Varying a nanobody against an ACB domain-containing protein

The starting design was a nanobody that sat across helices and adjoining loops of its target, a eukaryotic ACB domain-containing protein. All structures and binding outcomes here are predictions from a modeled interface, not measurements.

Target sequence: MTMADFEAAAAKAKTFTSLSNEQMLDLYKHYKQATVGDCNTDRPGMFDMKGRAKWDAWNSVKGMPQEEAKTKYIAVVNSL

Starting nanobody: QLQLVESGGGLVQPGGSLRLSCAASGFTFSSIYDAWVRQPHGKGLEYIATINAATGTAYYSDSVKGRFTISRDNAKNTLYLQMNSLKPEDTAMYYCARLVTDDGEFKSYKGQGTQVTVSS

Modelled complex:
């Protein structure tokens, strides 16, 4: 997969409007791992529902190489 | 019509129990997280309990831990709060809240609330 393929997938993902919770979190976690790398922030407070959902998803892919995360991100987008 | 409707509030004596319900309707997807939030008259909102809808793991504020239990019935799409050993300081408007995906975003929704009054 090329950088252009990743950028094209990211642009396509912005057009989705009917994603499930799991689909949204799959896109989010792989995008963050691909663009930032390993989760590097503290877990949000127990009552920050949105922050925790996003953080837990991103932290769950900690250790995944950034190039692998790009490939998986593209795969998730193409499956939608 | 997206709607969260709380019920089960009322007047109860100290030491009593109540069970609050929150019925969800109109949501395309199940929640990511659910919560109970309370607001004593003239004070700010206090989150008191949350539950992860996927794992069932619950979290409580220190003010209610050991006395209140949050739970879900996935088949009925209903959230519950079992409140035991009620104290006058538990008097508040109680709201359920939900985190879901809606319109391509993570969104939080809150109901209209149900009043709980703990008094002799």
């Amino acid at each position: 997969m090329t950088m252009a393929d990743f950028e094209a997938a990211a642009a396509k993902a912005k057009t989705f409007t009917s994603l499930s919770n799991e689909q949204m979190l799959d896109l989010y976690k792989h995008y963050k791992q691909a663009t930032v790398g390993d989760c590097n922030t503290d877990r949000p407070g127990m009552f920050d529902m949105k922050g925790r959902a996003k953080w837990d998803a991103w932290n769950s892919v900690k250790g995944m190489p950034q190039e692998e995360a790009k490939t998986k991100y593209i795969a998730v987008v193409n499956s939608l | 019509q997206l709607q969260l409707v709380e019920s089960g509030g009322g007047l109860v004596q100290p030491g009593g129990s109540l069970r609050l319900s929150c019925a969800a309707s109109g949501f395309t997807f199940s929640s990511i997280y659910d919560a109970w939030v309370r607001q004593p008259h003239g004070k700010g909102l206090e989150y008191i309990a949350t539950i992860n809808a996927a794992t069932g793991t619950a979290y409580y504020s220190d003010s209610v831990k050991g006395r209140f239990t949050i739970s879900r019935d996935n088949a009925k799409n209903t959230l519950y709060l079992q409140m035991n050993s009620l104290k006058p300081e538990d008097t508040a408007m109680y709201y359920c809240a939900r985190l879901v995906t809606d319109d391509g975003e993570f969104k939080s929704y809150k109901g209209q609330g149900t009043q709980v009054t703990v008094s002799s």

Numbering runs sequentially along each chain, without an antibody scheme. Binder F29, S30, I32 and T101 gathered around target S18 to N21, while binder F106 lay against target M24, L25, K50 and K54. Binder Y33, A35 and L99 surrounded target M49, and binder Y47, T50, Y59 and S61 met the target loop carrying M46 and F47. All mutations were in the binder.

In round 1, F29P+F106Y was predicted to weaken binding. No reliable pose emerged, and the start remained the current lead. Proline may have distorted the binder loop beside target S18 to S20, or the new hydroxyl may have suited target M24 and L25 poorly.

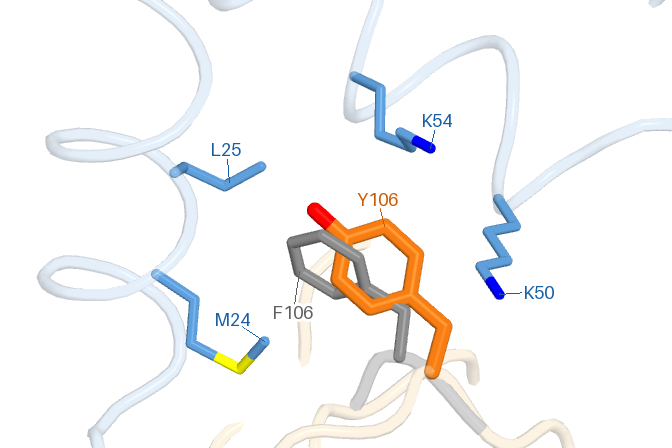
F106Y beside target M24, L25, K50 and K54, with the old side chain gray, the new one orange and target residues blue. These views use one predicted model apiece and draw its polar contacts as dashes; the text counts only contacts that most of the models share.

In round 2, F29Y stabilized the modeled complex and became the current lead. The ring still rested on target L19 and S20 but left S18. Its hydroxyl made no hydrogen bond to the target, so the contacts did not explain the gain.

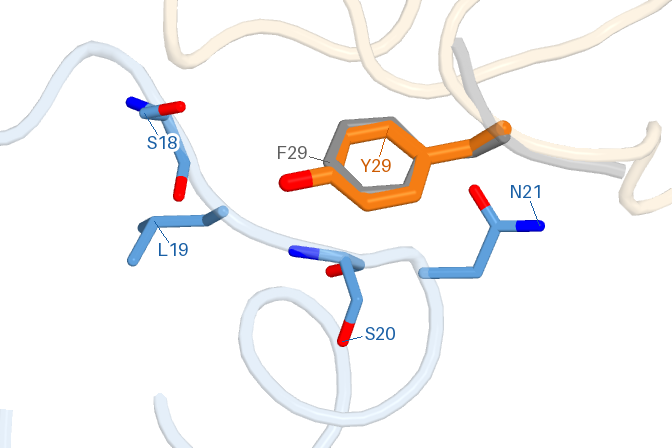
F29Y beside target S18 to N21.

In round 3, incorporating G104Q+F106R was predicted to reduce affinity sharply, and the binder could not be placed with confidence. Binder G104 had only grazed target F16, T17 and M24. Glutamine may have crowded that spot, while arginine put a charge where a ring had covered nonpolar surface.

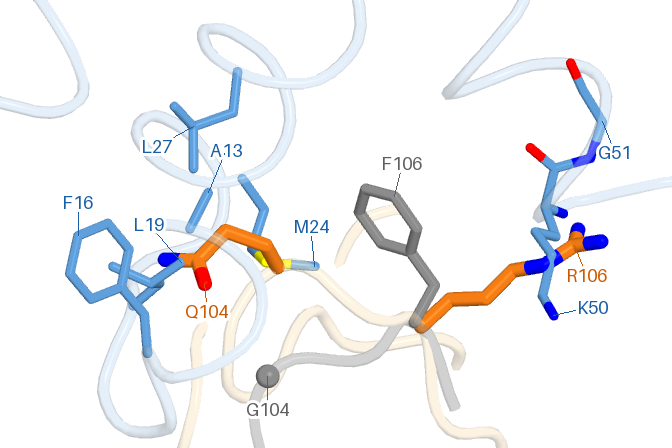
G104Q+F106R overlaid on the earlier pose, near target F16, M24 and K50.

The Y33Q variant of round 4 was predicted to bind far worse. With no dependable pose, its new contacts were unknown. The tyrosine had lain against target M49, R52 and A53, and a flexible, polar glutamine probably could not replace its broad face.

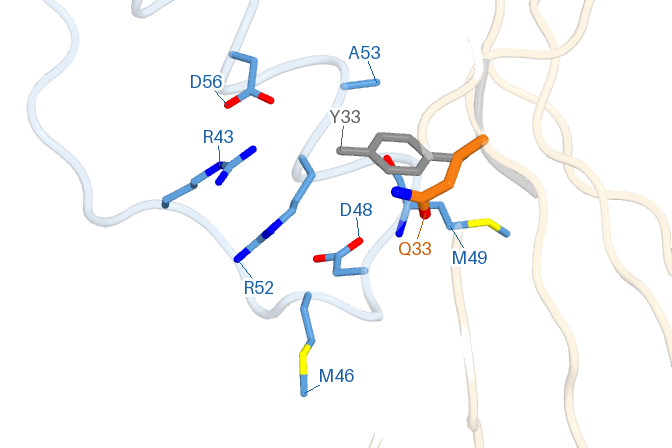
Y33Q overlaid on the earlier pose, near target M49, R52 and A53.

When I32S+T101N+F106N was applied in round 5, binding was expected to weaken greatly, and the pose was uncertain. Binder I32 had touched target N21, and binder T101 had hydrogen-bonded to that residue and the target L19 backbone. Disturbing these while removing the F106 ring plausibly cost too much packing.

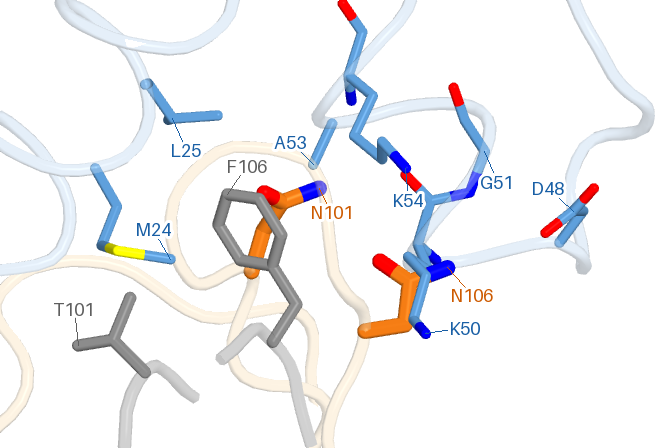
T101N+F106N overlaid on the earlier pose, near target M24, L25, K50 and K54.

When Y33F+T101V+S108T was modeled in round 6, the complex was stabilized, and all three mutations were carried forward. Binder F33 kept the tyrosine's contacts, and position 108 still only brushed target M49. Binder V101 gave up threonine's side-chain hydrogen bonds but kept its backbone bond to target N21 and nestled against L19, N21 and M24. A similarly shaped nonpolar group may suit that patch, though no single mutation could be credited.

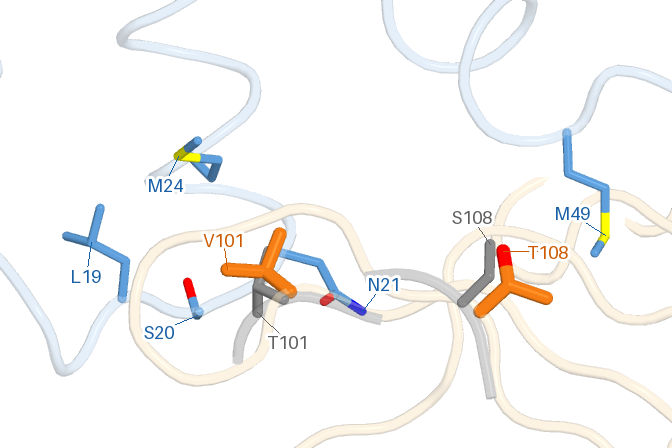
T101V+S108T with target L19, N21, M24 and M49.

Incorporating F33Y+T108F in round 7 cut predicted affinity steeply and left no trustworthy pose. Tyrosine at binder position 33 had been accommodated earlier, so suspicion fell on the bulky ring at 108, where threonine had scarcely reached target M49.

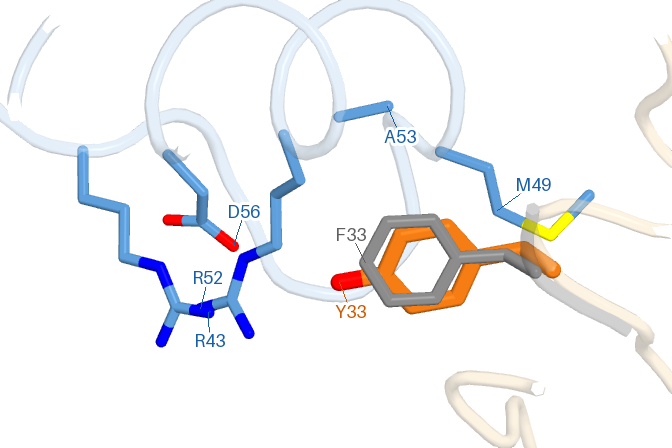
F33Y beside target M49, R52 and A53.

The V101M variant of round 8 was computed to bind far worse, without a settled pose. Valine had fitted against target L19, N21 and M24, and the longer methionine may have pushed the binder backbone away from its hydrogen bond to N21.

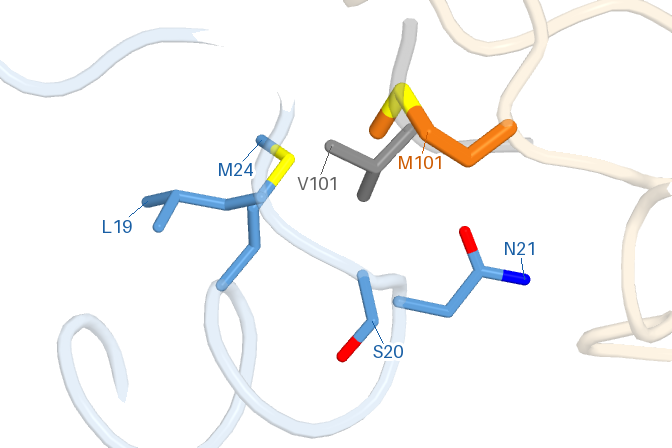
V101M beside target L19, S20, N21 and M24.

With Y29K+A54R+V101F in round 9, binding was expected to weaken severely. Binder Y29 had leaned on target L19 and S20, whereas binder A54 had made no lasting contact. No convincing pose showed the cause, but phenylalanine at 101 could have crowded the site as methionine seemed to.

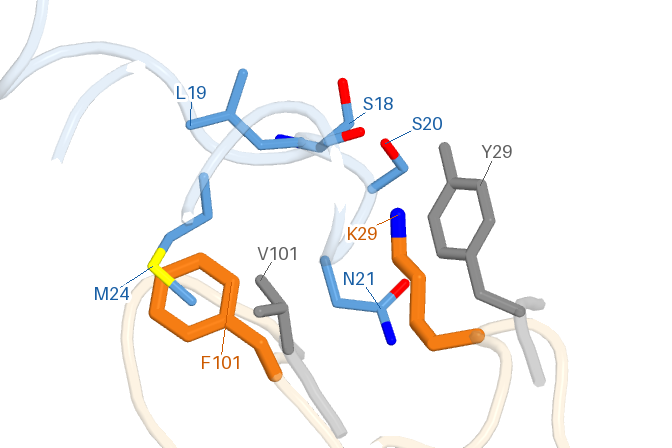
Y29K+V101F with target S18 to N21 and M24.

Modeling T50L+Y59K+V100Y in round 10 strongly destabilized the complex, leaving its arrangement unclear. Binder T50 had hydrogen-bonded to the target M46 backbone, and binder Y59 to target R43. Leucine lacks a hydroxyl, lysine could repel the arginine, and tyrosine added bulk near target N21, so any of them might have contributed.

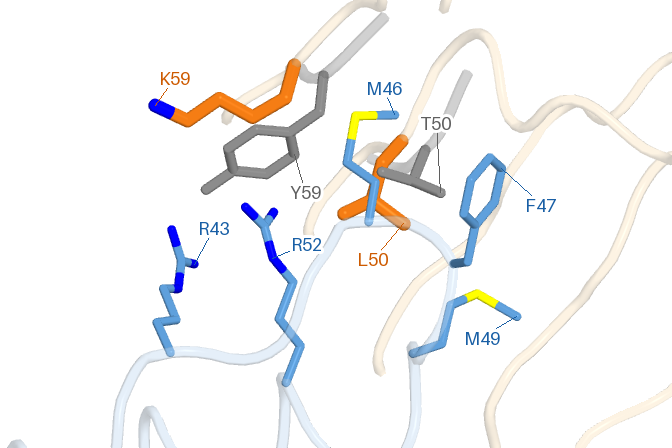
T50L+Y59K beside target R43, M46 and F47.

In round 11, V101L was predicted to reduce affinity sharply, with no reliable pose. Leucine is nonpolar like valine, but longer and branched farther from the backbone. The space beside target L19, N21 and M24 therefore seemed to select for size and shape.

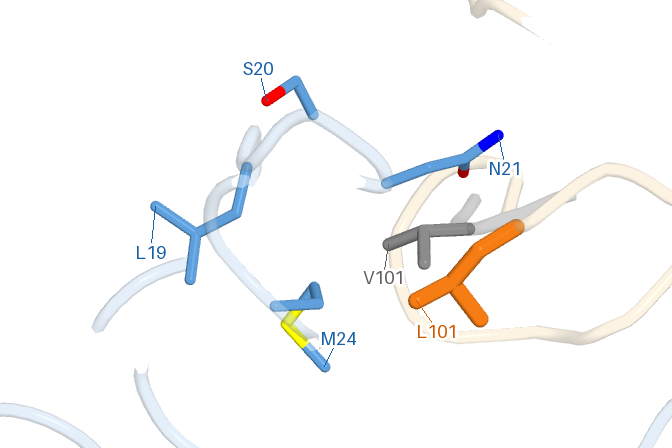
V101L beside target L19, S20, N21 and M24.

The I32L variant of round 12 was predicted to bind far worse. Leucine kept the contact with target N21 and also reached L25, so the contacts did not account for the loss. Touching more of the target need not mean fitting it better.

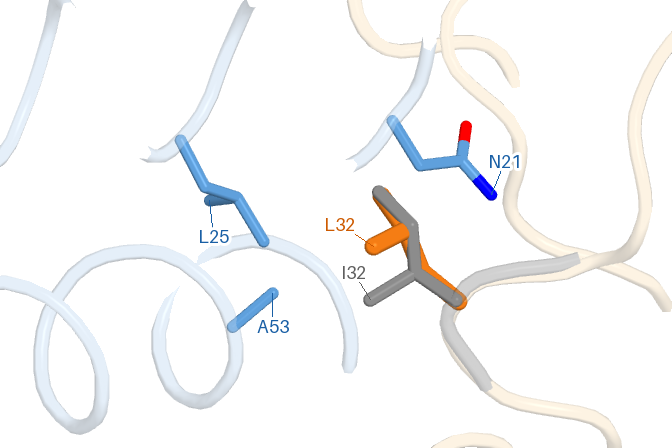
I32L beside target N21, L25 and A53.

When Y29T+R98W was applied in round 13, binding was expected to strengthen, and this variant became the current lead. Binder position 29 lost its packing against target L19 and S20, and position 98 lost its faint touch on target M49. Neither new residue contacted the target steadily, leaving the gain unexplained, although an effect on binder loop shape was possible.

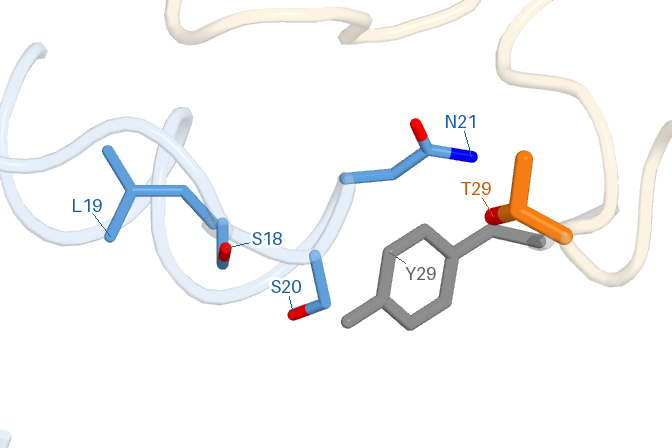
Y29T beside target S18 to N21.

In round 14, S30I+T50A+Y59R greatly destabilized the modeled complex, and no clear pose remained. Binder S30 had bonded to target N21 through its backbone, which isoleucine might have shifted. Alanine offered target F47 less surface, and arginine replaced the tyrosine partner of target R43 with a like charge.

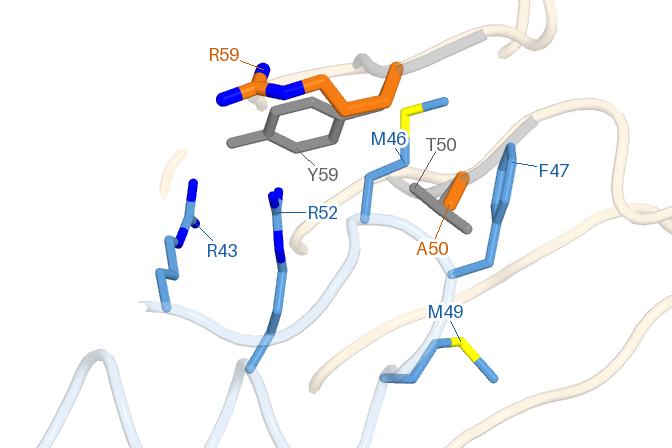
T50A+Y59R overlaid on the earlier pose, near target R43, M46 and F47.

Incorporating I32M+A35L+V100T in round 15 lowered predicted affinity heavily and left the placement uncertain. In the current lead, binder I32 met target N21 and L25, while binder V100 only skimmed N21. The small binder A35 already reached target M49, so leucine may have overfilled that space, though the mutations were not separated.

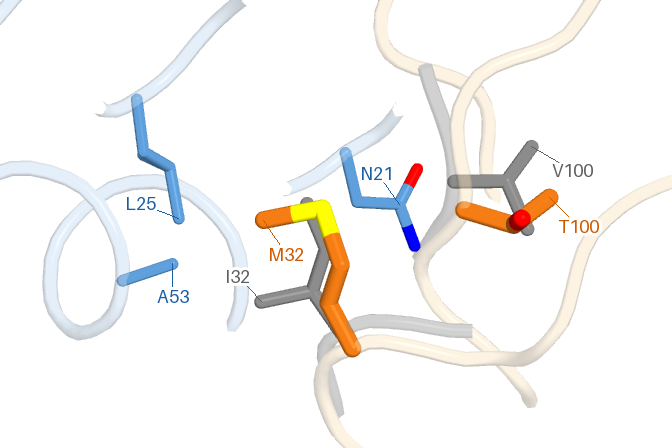
I32M+V100T with target N21, L25 and A53.

The I32T+D103P+F106S variant of round 16 was computed to bind far worse and lacked a dependable pose. Small polar groups at binder positions 32 and 106 probably left target L25 and its neighbors poorly covered. Binder D103 had hardly touched target T17, but proline could have bent its loop.

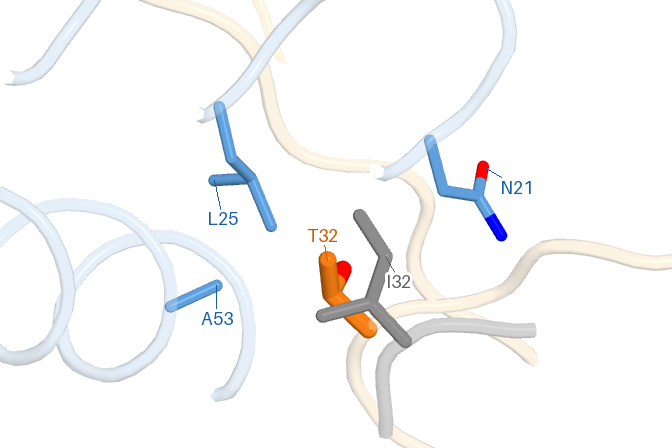
I32T overlaid on the earlier pose, near target N21, L25 and A53.

With I32E+G104D in round 17, binding was expected to weaken greatly, and the pose was again unresolved. Binder I32 had lain against target L25, and binder G104 near target F16 and M24. Carboxylates are costly to strip of water, which may have mattered beside these nonpolar residues.

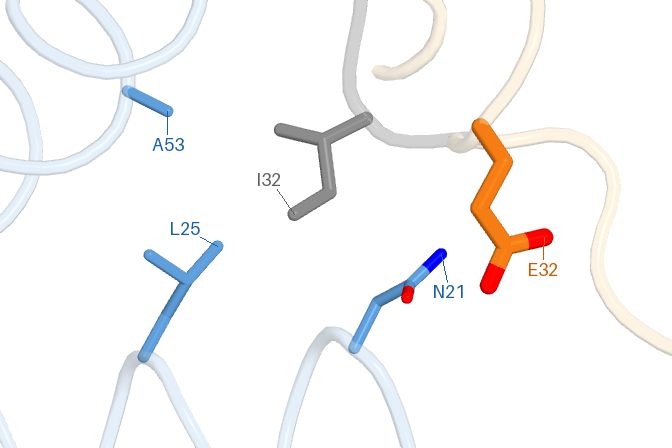
I32E overlaid on the earlier pose, near target N21, L25 and A53.

When F33Y was modeled alone in round 18, the complex was essentially unaffected, and the current lead was retained. Tyrosine kept the ring's contacts with target M49, R52 and A53 and added a hydrogen bond to D56, which perhaps only repaid the cost of shedding water. This pointed further toward T108F as the problem in round 7, although the background had since changed.

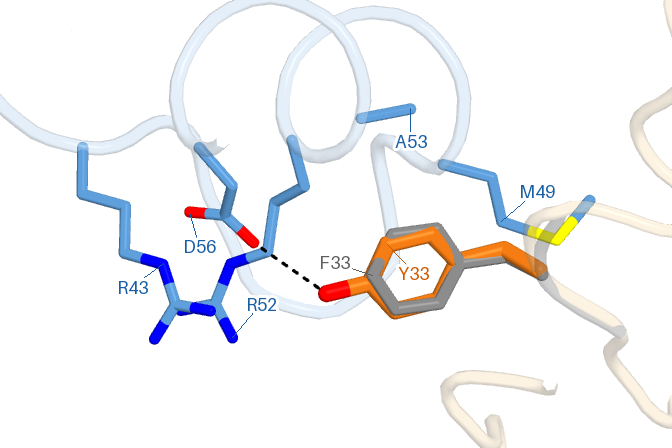
F33Y beside target M49, R52, A53 and D56.

The best design overall came from round 13. It differed from the start by F29T+Y33F+R98W+T101V+S108T and was predicted to bind far better, with a confidently modeled interface.

Final nanobody: QLQLVESGGGLVQPGGSLRLSCAASGFTTSSIFDAWVRQPHGKGLEYIATINAATGTAYYSDSVKGRFTISRDNAKNTLYLQMNSLKPEDTAMYYCAWLVVDDGEFKTYKGQGTQVTVSS

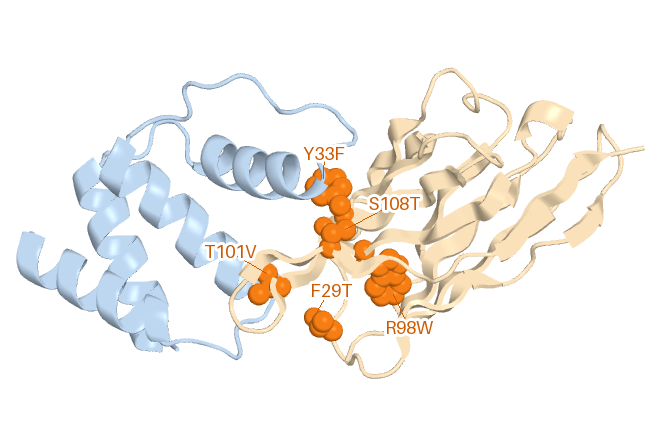
The final complex, with the target pale blue, the binder pale orange and side chains that differ from the start as orange spheres.

The predictions favored a binder that held target N21 through the backbones of positions 30 and 101 and packed closely around it. That meant a compact valine at 101, isoleucine at 32, and phenylalanine at 106 against target M24, L25, K50 and K54. Around target M49, they favored phenylalanine or tyrosine at binder position 33, alongside A35 and L99. Binder Y47, T50, Y59 and S61 covered the target loop from R43 to F47, though none was varied alone, and binder position 29 did not need a steady contact.

The predictions disfavored longer side chains at 101, glutamine at 33 and even leucine at 32. Less directly, combined mutations argued against polar or charged groups at 32 and 106, positive charge at 59, and added bulk at 35 or a large ring at 108.